Q: The target is dihydroneopterin aldolase from a Verrucomicrobiota bacterium.

Target sequence: MSELENDLIEIKGLGVASRMGVPDDERAVAQRLELDVWMWPERGFLGLGDELGGTVDYGAVAERCREVAGERERRLIETLAEEVAEVLLAGWRLRAVRVTVRKFILADCGSVAVTVERGAGSRESR

Starting binder: GLPWKTEEDLLASFQRRAERQLLNMQYRLERADGEEQARIRRFHADNMALSVANQAEAYEELRRAQ

Here is the predicted structure of the unmutated complex.
Amino acid sequence: MSELENDLIEIKGLGVASRMGVPDDERAVAQRLELDVWMWPERGFLGLGDELGGTVDYGAVAERCREVAGERERRLIETLAEEVAEVLLAGWRLRAVRVTVRKFILADCGSVAVTVERGAGSRESR
Amino acid sequence: GLPWKTEEDLLASFQRRAERQLLNMQYRLERADGEEQARIRRFHADNMALSVANQAEAYEELRRAQ
């Protein structure tokens, strides 16, 4: 009955280039970040009929994420995570999205990461 | 505007960046199995290639501004 609400499309470890950081010299040039993206489509996979038109084109999503990450400078990875989430919710029929952005800046840890989760209802009716 | 005023400042900035990238890679490699190590080395190689290109471009911009 509600199996459609649990269907998930995941992009893990997507490499992007981004001018990111609070220090001016860090932000002045691009660095590689990684994104994880979880997408809960409004329609589940049952009944797609092996056709792309009823589901999310994850290749297009990946390209859009790269574009968002690379199109301008940002100080905070929180901001990129929020913007990617907003862009994905606006561009595809998603009930919810979760975005993690990983930054590899500290010598003595694997990464620094932030995660946002946004639902279509969290955008509020206008 | 460039955040570096001299070639020495630019070089020092990129050396610090390279050191952080190398140490981060080593930290990750020590905690990964062979398949994940290959992924980490690929990520680092791509990031270093990006950094080398960025450094060359920044150096040329600094020279033009002088």

A: All structures and binding effects here are computed rather than measured.

Q: The first trial changes the binder's P to K at position 3 and R to F at position 39. What happens?

A: Predicted affinity decreases sharply. Originally, P3, in the opening loop, rests against the target's D24, D25 and A28, while R39, in helix 2, forms a salt bridge with its E34. Phenylalanine cannot supply that charge pairing, but the variant has no reliable modelled position, so the cause is unclear.

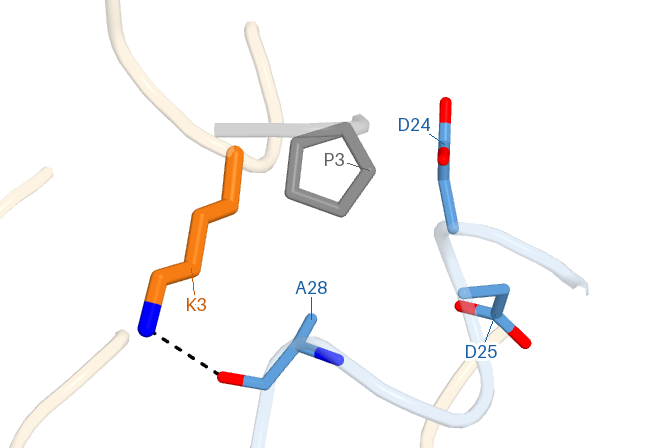
P to K at position 3 beside target D24, D25 and A28, with the old side chain gray, the new one orange and target residues blue. Throughout, dashed lines are the polar contacts of just the one model drawn; the text goes by what most predictions agree on, which may be fewer bonds.

Q: What about P to H at position 3 with N to Y at position 24?

A: Computed binding goes far down, and the binder cannot be placed with confidence. N24, in helix 1, normally touches the target's F104 and hydrogen-bonds to the backbone of its L106 and C109. A bulky tyrosine probably cannot reproduce that fit, though losing P3 may also matter.

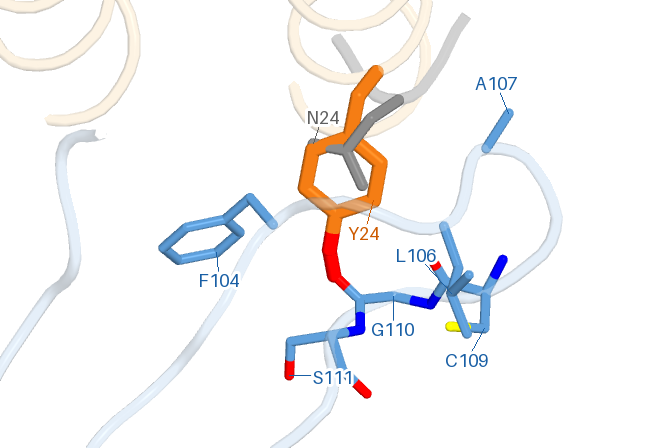
N to Y at position 24, with target F104, L106, C109 and their neighbours.

Q: And K to E at position 5 with L to E at position 23?

A: This pair is predicted to impair binding. Loop position 5 has no lasting target contact either way, and position 23, in helix 1, touches the target's A107 before and after. The contacts leave the decline unexplained, although added negative charge might be unwelcome near the target's D108.

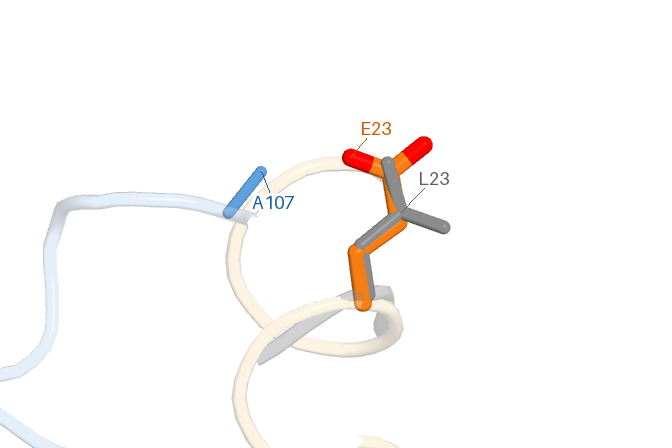
L to E at position 23 beside target A107.

Q: What follows from N to Q at position 54 and A to L at position 58?

A: Predicted affinity increases, making this the best design so far. Both positions lie in helix 2. Q54 keeps asparagine's hydrogen bond to the target's A30 backbone and its contact with V29, and now also leans on A30. L58 grazes target A28 and V29, where alanine had no steady contact. The binder's W4 and R17 also gain contact with V29. Fuller coverage of this nonpolar patch plausibly helps, though neither replacement can be credited alone.

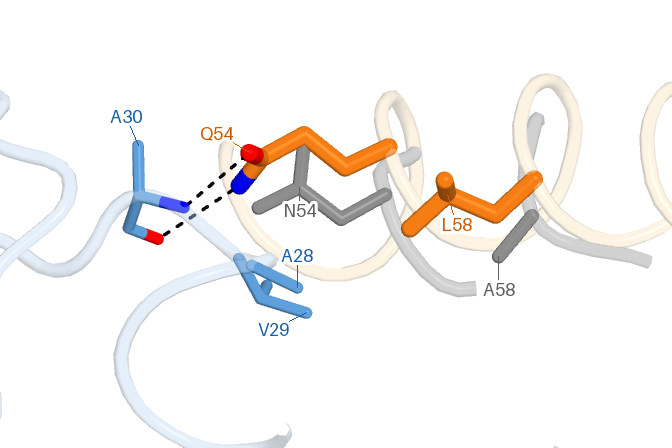
N to Q at position 54 and A to L at position 58, with target A28, V29 and A30.

Q: Building on that, how do N to K at position 24 and N to D at position 47 fare?

A: They are predicted to be very damaging, and no dependable arrangement emerges. In the best design so far, N24 bonds to the backbone of target L106, C109 and G110, which a long, charged lysine seems unlikely to match. N47, in helix 2, touches the target's R32 and bonds to its backbone. Either replacement could be responsible.

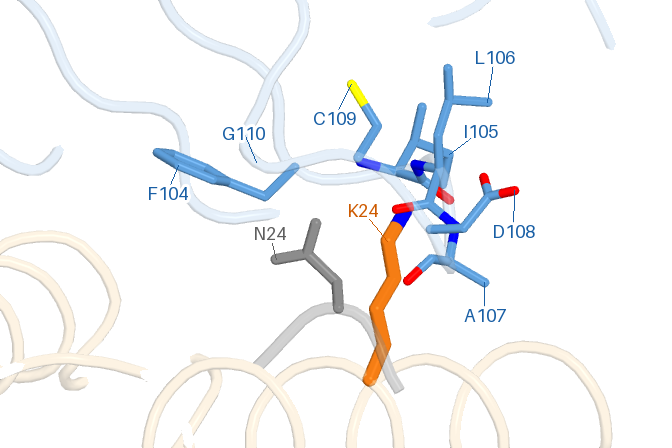
N to K at position 24, laid onto the earlier design's pose, with target F104 through G110.

Q: What about R to Y at position 28 and F to V at position 43?

A: Predicted affinity is much lower, with the binder's placement uncertain. R28, in helix 1, had lain against the target's F104 and G110, and F43, in helix 2, against its R32, E34 and F104. Valine may be too small to cover that surface, while tyrosine replaces a flexible, charged side chain with a rigid ring.

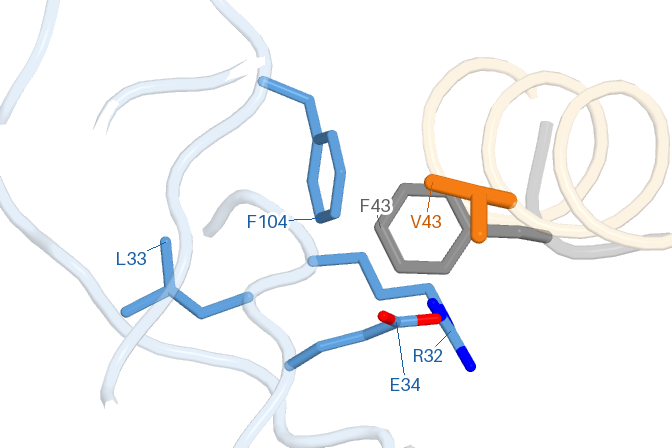
F to V at position 43, with target R32, L33, E34 and F104.

Q: Suppose the trial is L to F at position 23 with N to H at position 24?

A: Computed binding drops steeply, leaving no trustworthy model of the complex. Both original residues face the target loop around A107. Adjacent rings may crowd it, and histidine, although able to form hydrogen bonds, presents its donors and acceptors differently from asparagine.

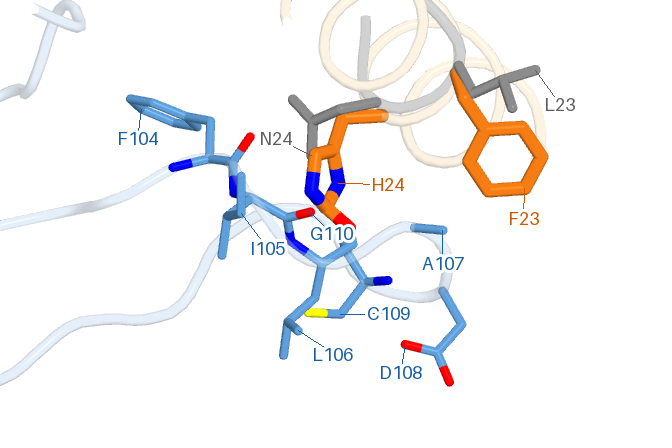
L to F at position 23 and N to H at position 24, with target F104 through G110.

Q: How about F to Q at position 14 and F to K at position 43?

A: These are predicted to impair binding severely. F14, in helix 1, had covered the target's V29, and F43 had met its R32, E34 and F104. The new contacts cannot be read reliably, but trading both aromatic rings for polar chains probably sacrifices nonpolar packing.

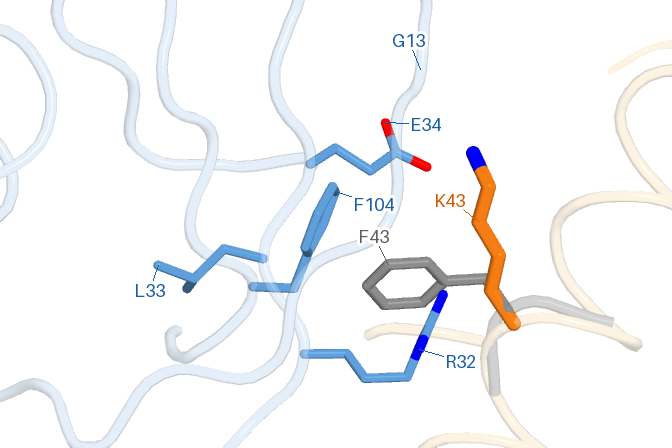
F to K at position 43, laid onto the earlier design's pose, with target R32, E34, F104 and nearby residues.

Q: What comes of N to T at position 24 with L to N at position 50?

A: Predicted affinity decreases greatly. T24 still touches the target's F104 but loses the hydrogen bonds to its loop backbone. In helix 2, L50 had nestled against target A17, A30 and Q31, whereas polar N50 holds no steady contact. Other binder contacts shift, and the gains, including a salt bridge from R28 to target E34, apparently cannot compensate.

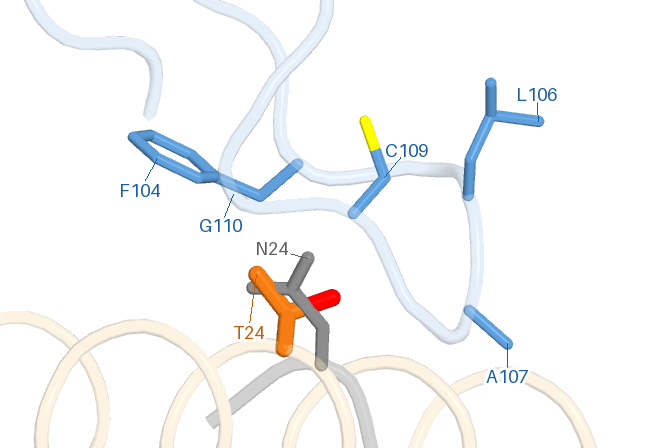
N to T at position 24, with target F104, L106, A107, C109 and G110.

Q: And R to W at position 17 with Q to Y at position 54?

A: Computed binding goes down. R17, in helix 1, had bonded to the backbone of target D25 and E26 and touched V29, while tryptophan only skims Q31 and I105. Y54 keeps contact with target V29 and A30 and reaches R19, but loses the bond to the A30 backbone. The larger rings seem poor substitutes for those hydrogen bonds.

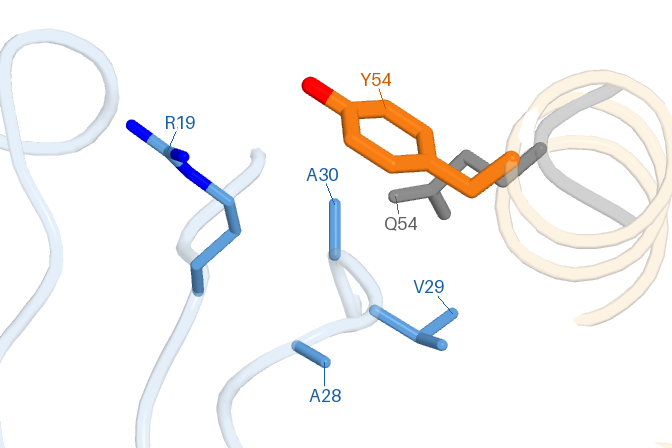
Q to Y at position 54, with target R19, A28, V29 and A30.

Q: What do S to F at position 13 and L to A at position 23 do?

A: Together they are predicted to improve binding, and both carry forward into the best design so far. In helix 1, S13 had hydrogen-bonded to the target's D25, whereas F13 spreads across D25, E26 and V29. A23 still touches target A107. The binder's R17 trades its bond to the D25 backbone for bonds to the V29 and A30 backbone. Broader packing may outweigh serine's bond, though the effects cannot be separated.

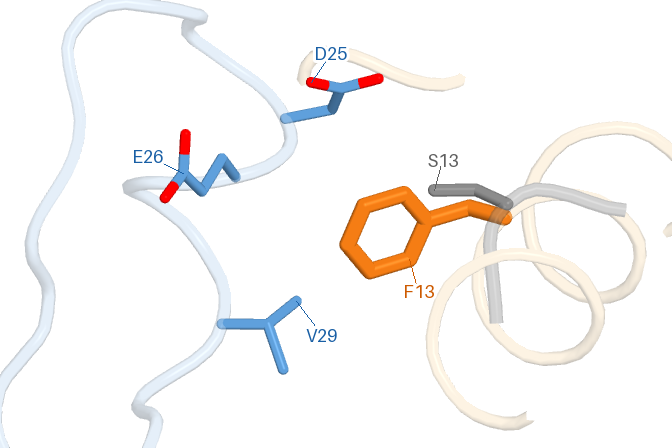
S to F at position 13, with target D25, E26 and V29.

Q: What about F to H at position 14 and L to I at position 50?

A: Predicted affinity is lower. H14 loses phenylalanine's contact with the target's V29. I50 keeps target A17 and A30 but exchanges Q31 for R32, which also gains a salt bridge with the binder's D46. Uncovering V29 is a plausible cost, though isoleucine's different branching could contribute.

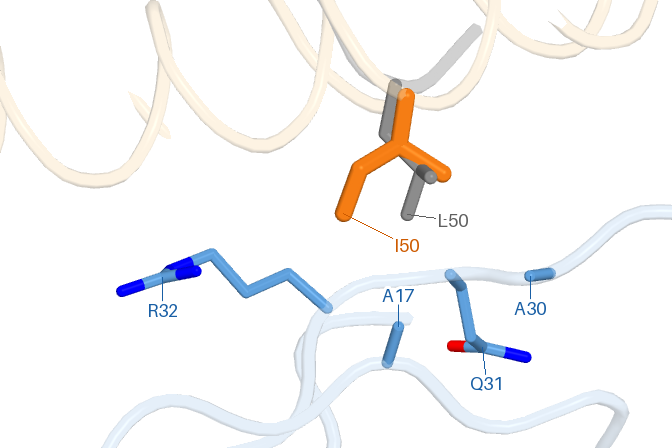
L to I at position 50, with target A17, A30, Q31 and R32.

Q: How does the binder respond to F to Y at position 43 and Q to I at position 54?

A: Computed binding goes down substantially. Y43 keeps contact with the target's R32 and F104 and adds a hydrogen bond to the R32 backbone, but no longer lies against E34. I54 still touches target V29 and A30 but has no amide to bond to the A30 backbone. That loss may matter, although these modest shifts do not fully explain so large a drop.

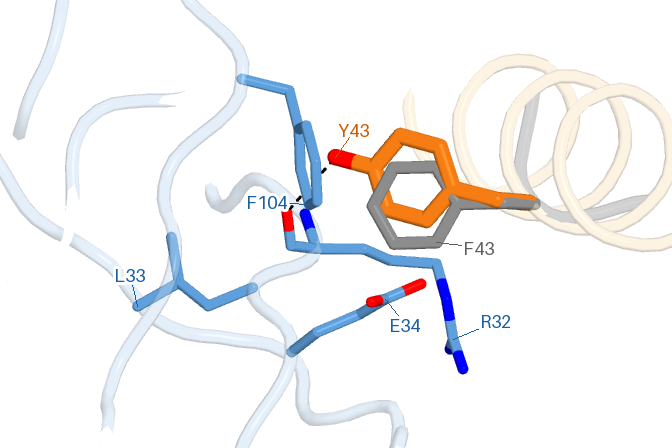
F to Y at position 43, with target R32, L33, E34 and F104.

Q: And R to L at position 17 with Y to M at position 27?

A: The combination is predicted to be damaging. L17 merely brushes the target's V29, giving up arginine's backbone bonds. In helix 1, Y27 had covered target D108, C109 and G110, and the slimmer methionine misses G110. These losses appear to outweigh a new salt bridge between the binder's R28 and the target's E34.

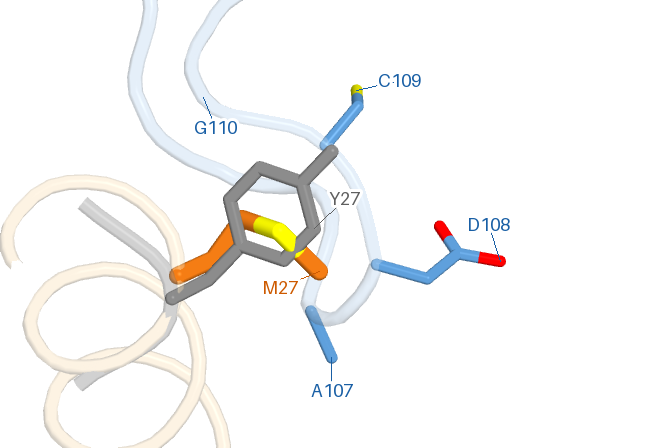
Y to M at position 27, with target A107 through G110.

Q: What happens with N to D at position 47 and A to P at position 56?

A: Computed binding goes up, so this becomes the best design so far. Like asparagine, D47 touches the target's R32 and bonds to its backbone. Position 56, in helix 2, has no steady target contact before or after. The binder's R20 gains contact with target I105, while R17 loses its contacts with E26 and V29. Negative charge near R32 could help, and proline could bend the helix, but the contacts do not establish a cause. The result does suggest that K24 was the main problem when D47 appeared earlier.

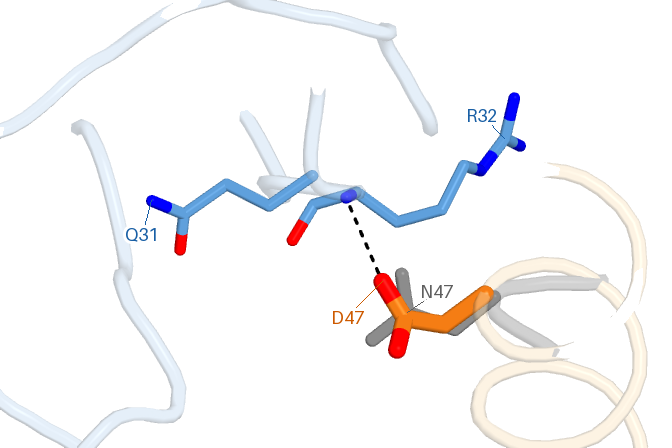
N to D at position 47, with target Q31 and R32.

Q: What about W to Y at position 4 and Y to K at position 27?

A: Predicted affinity is far lower. Loop residue W4 had spanned the target's D25, A28 and V29, while Y4 adds a bond to the D25 backbone but misses A28. Of tyrosine's partners, K27 retains only target C109. The binder's A23 also leaves target A107, although R17 regains its lost contacts. Reduced coverage of both target patches probably accounts for the decline.

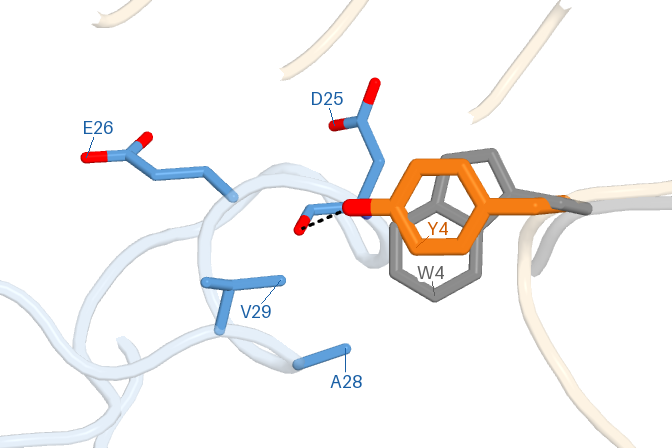
W to Y at position 4, with target D25, E26, A28 and V29.

Q: Which design is best overall?

A: The one carrying F13, A23, D47, Q54, P56 and L58. Its predicted affinity is much higher than the starting binder's, and its interface is modelled with confidence.

Final binder: GLPWKTEEDLLAFFQRRAERQLANMQYRLERADGEEQARIRRFHADDMALSVAQQPELYEELRRAQ

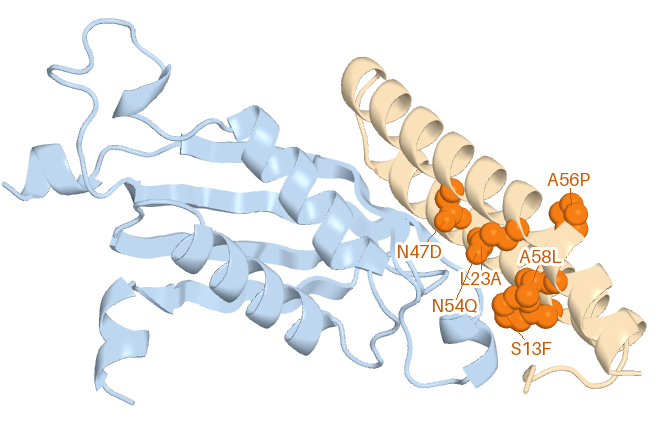
The whole final complex, with the target pale blue, the binder pale orange and side chains that differ from the start as orange spheres.

Q: What does this target want from a binder?

A: Every trial pairs replacements, so individual preferences are inferences. The predictions favor nonpolar coverage of the target's D24 to A30 stretch by the binder's P3, W4, F13 and F14, with the Q54 amide bonding to the A30 backbone. Along the target's strands, they favor phenylalanine at binder position 43 against R32, E34 and F104, leucine at 50, and aspartate or asparagine at 47 to bond to the R32 backbone.

At the target's F104 to G110 loop, they favor the binder's N24 for backbone hydrogen bonds, flanked by R20, R28 and a broad ring at 27, with alanine sufficient at 23. They weigh against replacing N24 or F43, even with similar residues, putting polar side chains at 14 or 50, and exchanging Q54 or R17 for greasier ones.